# Nanobody variants against a Labrys DUF4164 protein

The target is a DUF4164 domain-containing protein from Labrys.

Target sequence: MTQPISSQDLLTRRLRLVAGLSALNEQALKLTQVIAGVDMEVLRLELALKQAPAEGELARELRCDLQAMRESADVTAGRQRECAGRIETAEQEIEELDRLLRQAVEREGRAP

Starting nanobody, numbered sequentially along the chain: QVQLVESGGGLVQPGGSLRLSCAASGFTFSDNRMNWVRQPPGKGLEWVSDISPDGSDTTYADSVEGRFTIIRDNDKKMVYLQMTSLKTEDTAVYYCARGGSRLTAFLLIQAAGYEGQGTQVTVSS

Every structure and binding outcome here comes from computation, not from experiment.

## The binder loop facing target Glu41 and Asp65

With binder Gly100 changed to Asn, predicted binding holds steady. Asparagine keeps glycine's backbone hydrogen bond to target Asp65 and adds packing and hydrogen bonds with both Asp65 and Glu61. Losses elsewhere, including the salt bridge from binder Arg33 to target Glu61, may cancel these gains. The starting design remains the current lead.

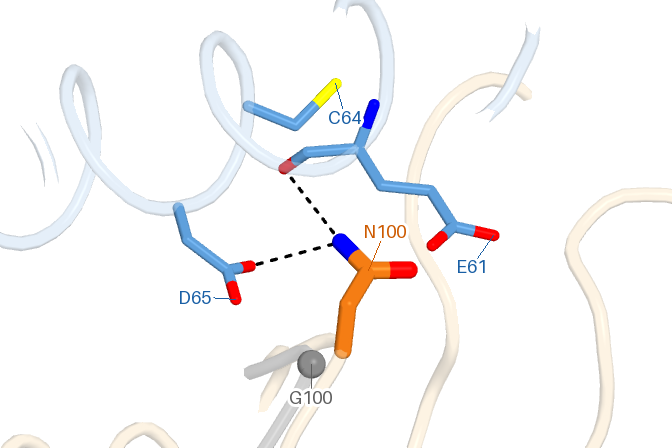
Gly100 to Asn, with the old residue in gray, the new one in orange, and target Glu61, Cys64 and Asp65 in blue. Here and below, any dashes link polar atoms that lie close in one sampled model; the text follows the consensus of the predictions, so the two can differ.

Versus the current lead, the Leu103 to Gln variant is probably the stronger binder. Both side chains rest against target Glu41, but a polar amide plausibly suits this charged neighbor better than a hydrocarbon does. Binder Ser101 also gains a hydrogen bond to target Arg44. Gln103 is carried forward.

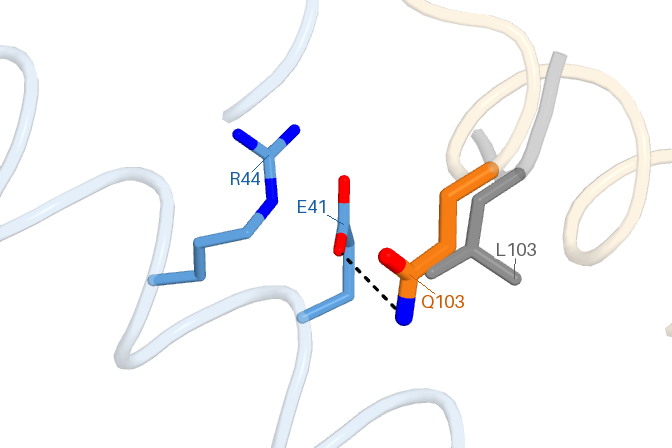
Leu103 to Gln, with target Glu41 and Arg44.

Mutating Leu107 to Gly in the binder leaves modelled binding about as it is. Leucine lies across target Gly37, Val38, Glu41 and Met69, whereas glycine only grazes Met69. New backbone hydrogen bonds, from binder Thr104 to target Glu41 and from binder Ala112 to target Arg79, may compensate. The lead keeps leucine.

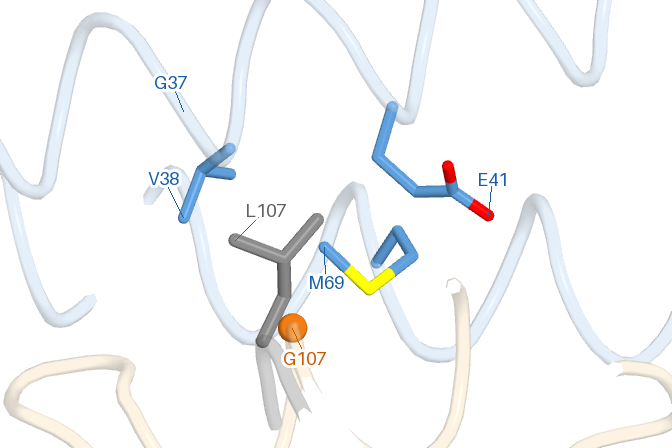
Leu107 to Gly, with target Gly37, Val38, Glu41 and Met69.

The Thr104 to Val variant shows improved predicted binding. Threonine hydrogen-bonds to target Glu41 and sits against Asp65 and Met69; valine, with a methyl in place of the hydroxyl, packs against Glu41 and Asp65. Binder Ser101 loses its bond to target Arg44, and binder Gln103 its contact with target Glu41. The contacts alone do not explain the gain, though valine may be cheaper to bury because it has no hydroxyl to strip of water. Val104 joins Gln103 in the current lead.

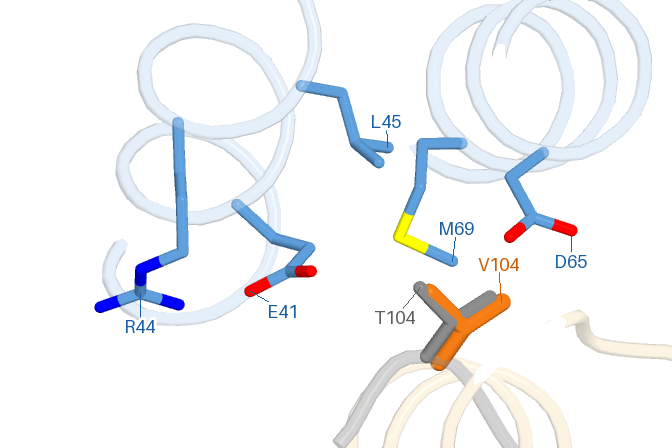
Thr104 to Val, with target Glu41, Arg44, Leu45, Asp65 and Met69.

## The charged flanks at target Arg79 and Glu61

For binder Ala112 to Lys, the binding outlook is likely neutral. In the current lead, alanine lies against target Arg79 and bonds to it through the backbone. Lysine hardly meets this like-charged residue, but binder Ala111 takes over the hydrogen bond, which may cover the loss. The mutation is not kept.

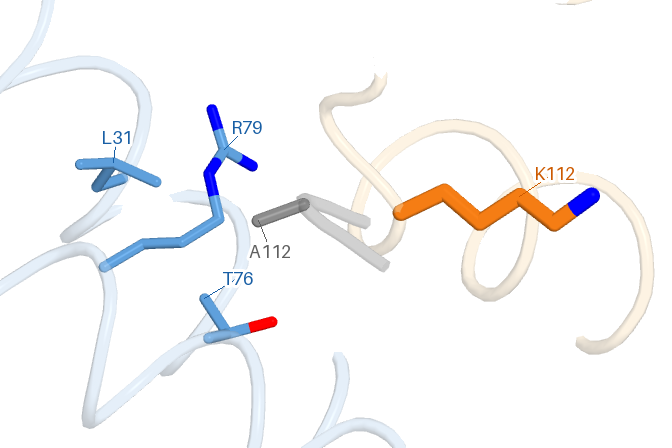
Ala112 to Lys, with target Leu31, Thr76 and Arg79.

With binder Arg33 changed to His, computed binding stays level. The salt bridge to target Glu61 gives way to a hydrogen bond and packing with the same glutamate, apparently a fair exchange. Arg33 stays.

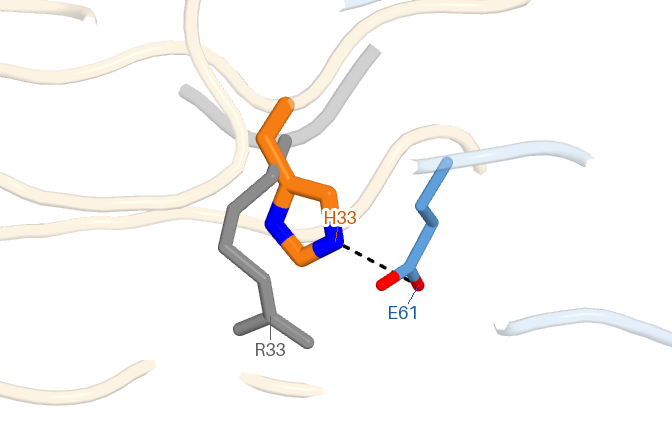
Arg33 to His, with target Glu61.

## The patch around target Gly37 and Met69

Compared with the current lead, the Leu107 to Tyr variant is predicted to be the weaker binder. Tyrosine meets the same target residues as leucine: Gly37, Val38, Glu41 and Met69. Binder Val104 even adds contacts with target Leu45 and Met69, so lost contacts are not the explanation. The broad, rigid ring may fit poorly against the helices, and it is not adopted.

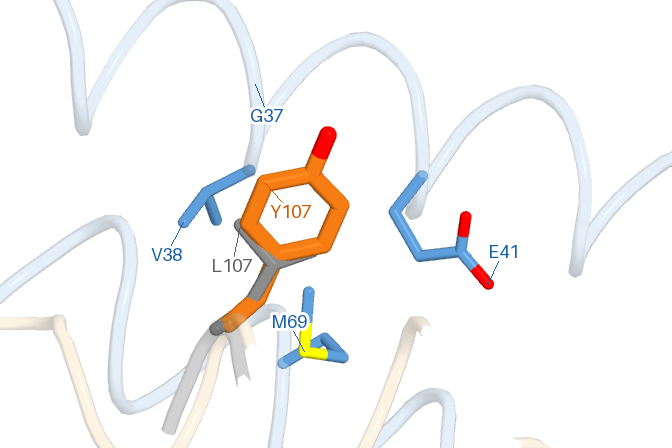
Leu107 to Tyr, with target Gly37, Val38, Glu41 and Met69.

Changing Leu107 to Phe in the binder weakens modelled binding. Phenylalanine keeps leucine's contacts except the one with target Val38. Since it has no hydroxyl, the ring it shares with tyrosine is the likelier problem. Given that glycine is tolerated, this position seems more sensitive to excess bulk than to missing packing. Leu107 remains.

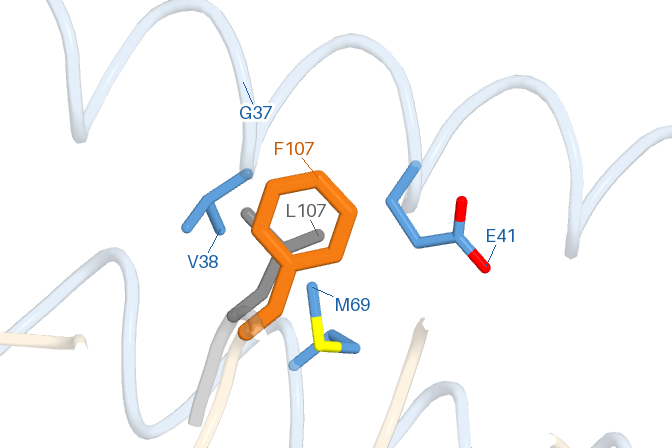
Leu107 to Phe, with target Gly37, Val38, Glu41 and Met69.

## Along the target helix from Asp65 to Arg79

The Gly113 to His variant shows essentially unchanged predicted binding. Glycine only brushes target Val75, and histidine only brushes target Arg79, suggesting a position at the margin of the interface. The lead is unchanged.

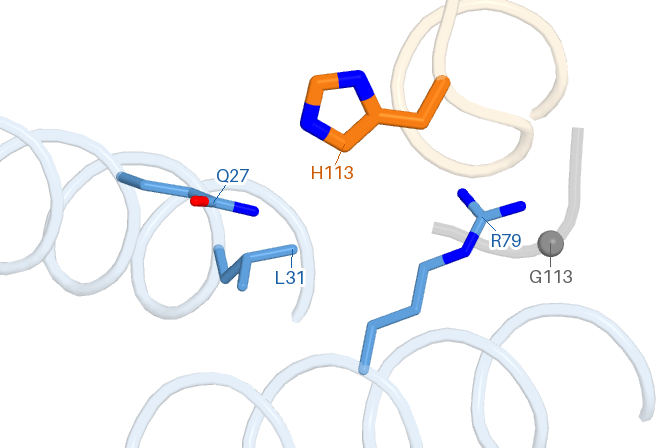
Gly113 to His, with the old binder laid onto the new pose beside target Gln27, Leu31 and Arg79.

For binder Gly99 to Pro, the computed binding outlook is strongly negative. Glycine makes only marginal contact with target Asp65, and the proline variant cannot be placed reliably on the target, so its contacts are unknown. Proline restricts backbone angles and removes an amide hydrogen, either of which could disturb the binding loop. Gly99 is retained.

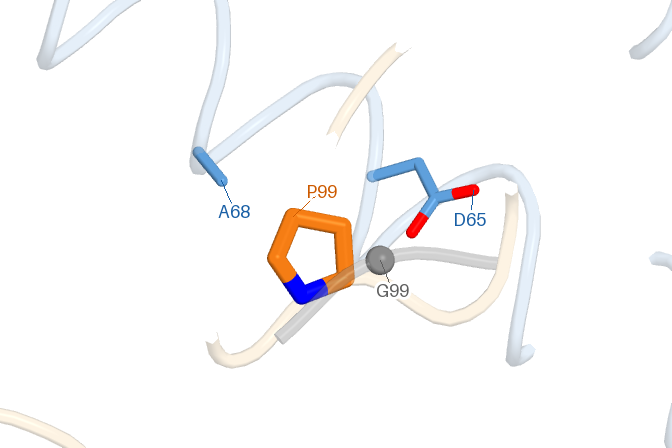
Gly99 to Pro, with target Asp65 and Ala68.

With binder Arg98 changed to Asn, binding is expected to hold steady. Arginine leans on target Ala68 and forms a salt bridge with target Glu71, while the shorter asparagine scarcely reaches Ala68. The bridge may be worth little, as is common when water competes for the charges. The lead keeps Arg98.

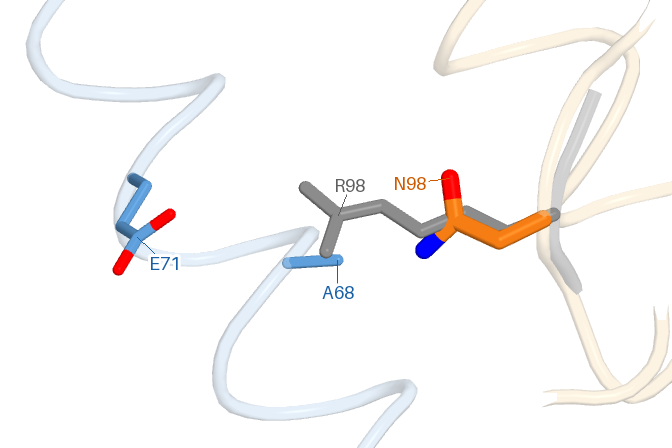
Arg98 to Asn, with target Ala68 and Glu71.

Against the current lead, the Ala112 to Ile variant is predicted to bind about equally well. Isoleucine trades alanine's contacts with target Arg79 for packing against Ser72 and Val75. Elsewhere, binder Asp31 gains a salt bridge to target Arg60 as binder Arg98 loses its bridge to target Glu71. These exchanges seem to balance, and alanine stays.

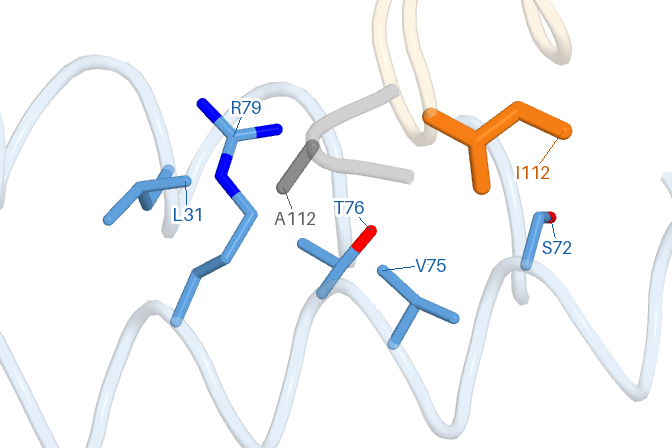
Ala112 to Ile, with target Leu31, Ser72, Val75, Thr76 and Arg79.

Mutating Leu108 to Val in the binder strengthens predicted binding. Leucine presses against target Ala68 and Met69, whereas valine only skims these and Ser72. The new contacts arise nearby: binder Gln110 meets target Val34 and forms a backbone hydrogen bond to target Arg79, and binder Ala111 settles against target Ser72. Although binder Ala112 loses its packing with target Arg79, the shorter side chain may let this stretch of loop seat better. Val108 enters the current lead.

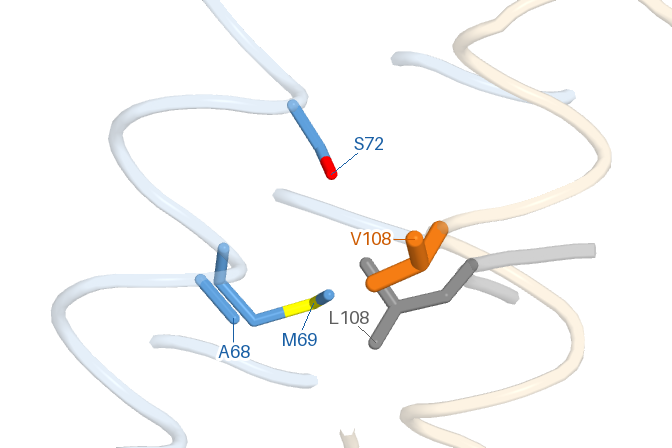
Leu108 to Val, with target Ala68, Met69 and Ser72.

## Around target Glu61, Asp65 and Val75

The Arg33 to Lys variant shows about the same computed binding. Lysine preserves the positive charge but loses the salt bridge to target Glu61 and finds no lasting partner on the target. Together with the histidine result, this suggests that the bridge is dispensable. The mutation is not carried forward.

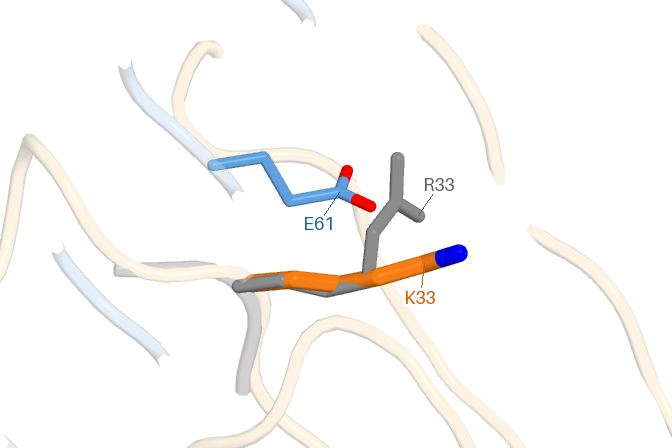
Arg33 to Lys, with target Glu61.

For binder Ser101 to His, the predicted effect on binding is sharply negative. Serine lightly touches target Glu41, Arg44 and Asp65; histidine retains only a faint contact with Asp65. Such small contact changes do not explain so large a drop, but the ring may not fit where serine does. Ser101 stays.

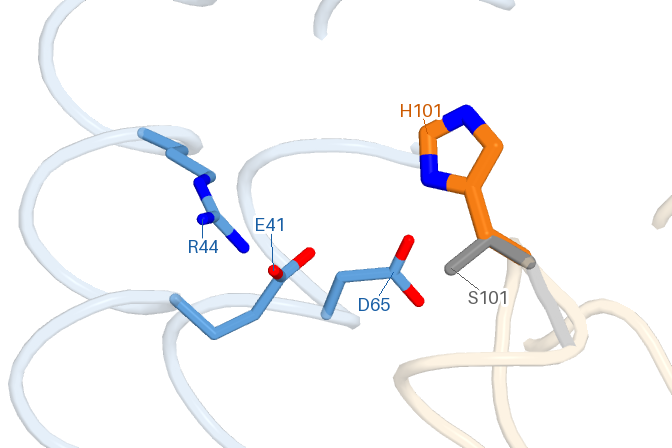
Ser101 to His, with target Glu41, Arg44 and Asp65.

With binder Ala112 changed to Tyr, modelled binding holds steady. Alanine now only grazes target Val75 and Arg79, and tyrosine's fuller contact with Val75 brings no evident benefit. The lead keeps alanine.

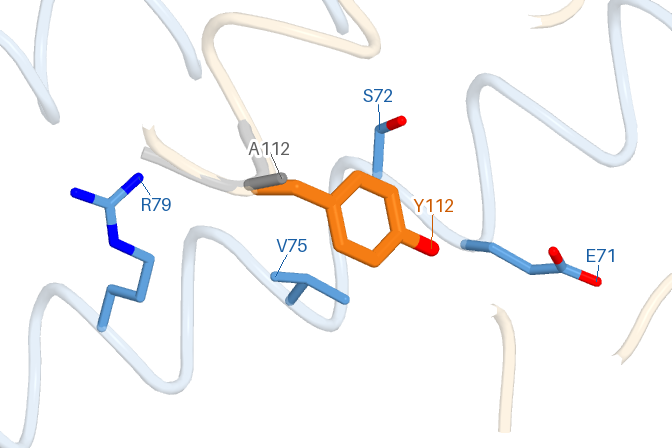
Ala112 to Tyr, with target Glu71, Ser72, Val75 and Arg79.

## The interface as a whole

The best design combines Leu103 to Gln, Thr104 to Val and Leu108 to Val. It is predicted to bind far better than the starting nanobody, and its interface is modelled with confidence.

Final sequence: QVQLVESGGGLVQPGGSLRLSCAASGFTFSDNRMNWVRQPPGKGLEWVSDISPDGSDTTYADSVEGRFTIIRDNDKKMVYLQMTSLKTEDTAVYYCARGGSRQVAFLVIQAAGYEGQGTQVTVSS

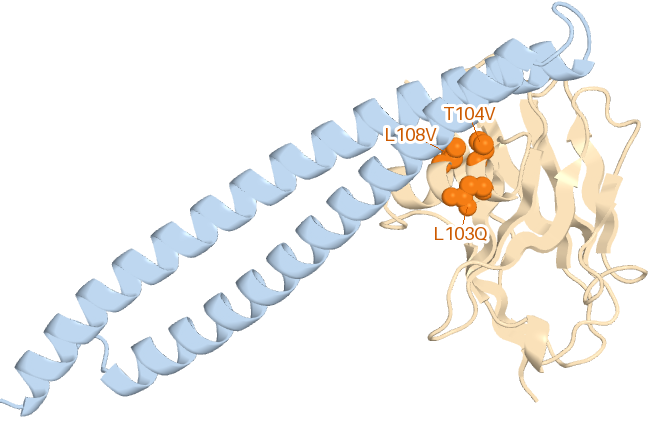
The final complex, with the target in pale blue, the binder in pale orange, and side chains that differ from the start as orange spheres.

The predictions favor a binder whose long loop lies closely along the target's helices. At its center, they prefer polar Gln103 beside target Glu41, compact nonpolar Val104 against target Glu41 and Asp65, and valine over leucine at binder position 108. Binder Leu107 covers the patch around target Gly37 and Met69, although glycine does about as well in an earlier lead. Backbone hydrogen bonds tie binder Gly100 to target Asp65, and binder Gln110 and Ala111 to target Arg79.

The salt bridges from binder Arg33 and Arg98 each appear replaceable, and binder positions 100, 112 and 113 accept the mutations tried without predicted gain. The predictions favor avoiding aromatic rings at binder position 107 and, above all, proline at 99 and histidine at 101. Small Gly99 and Ser101 are preferred there even though they hardly contact the target.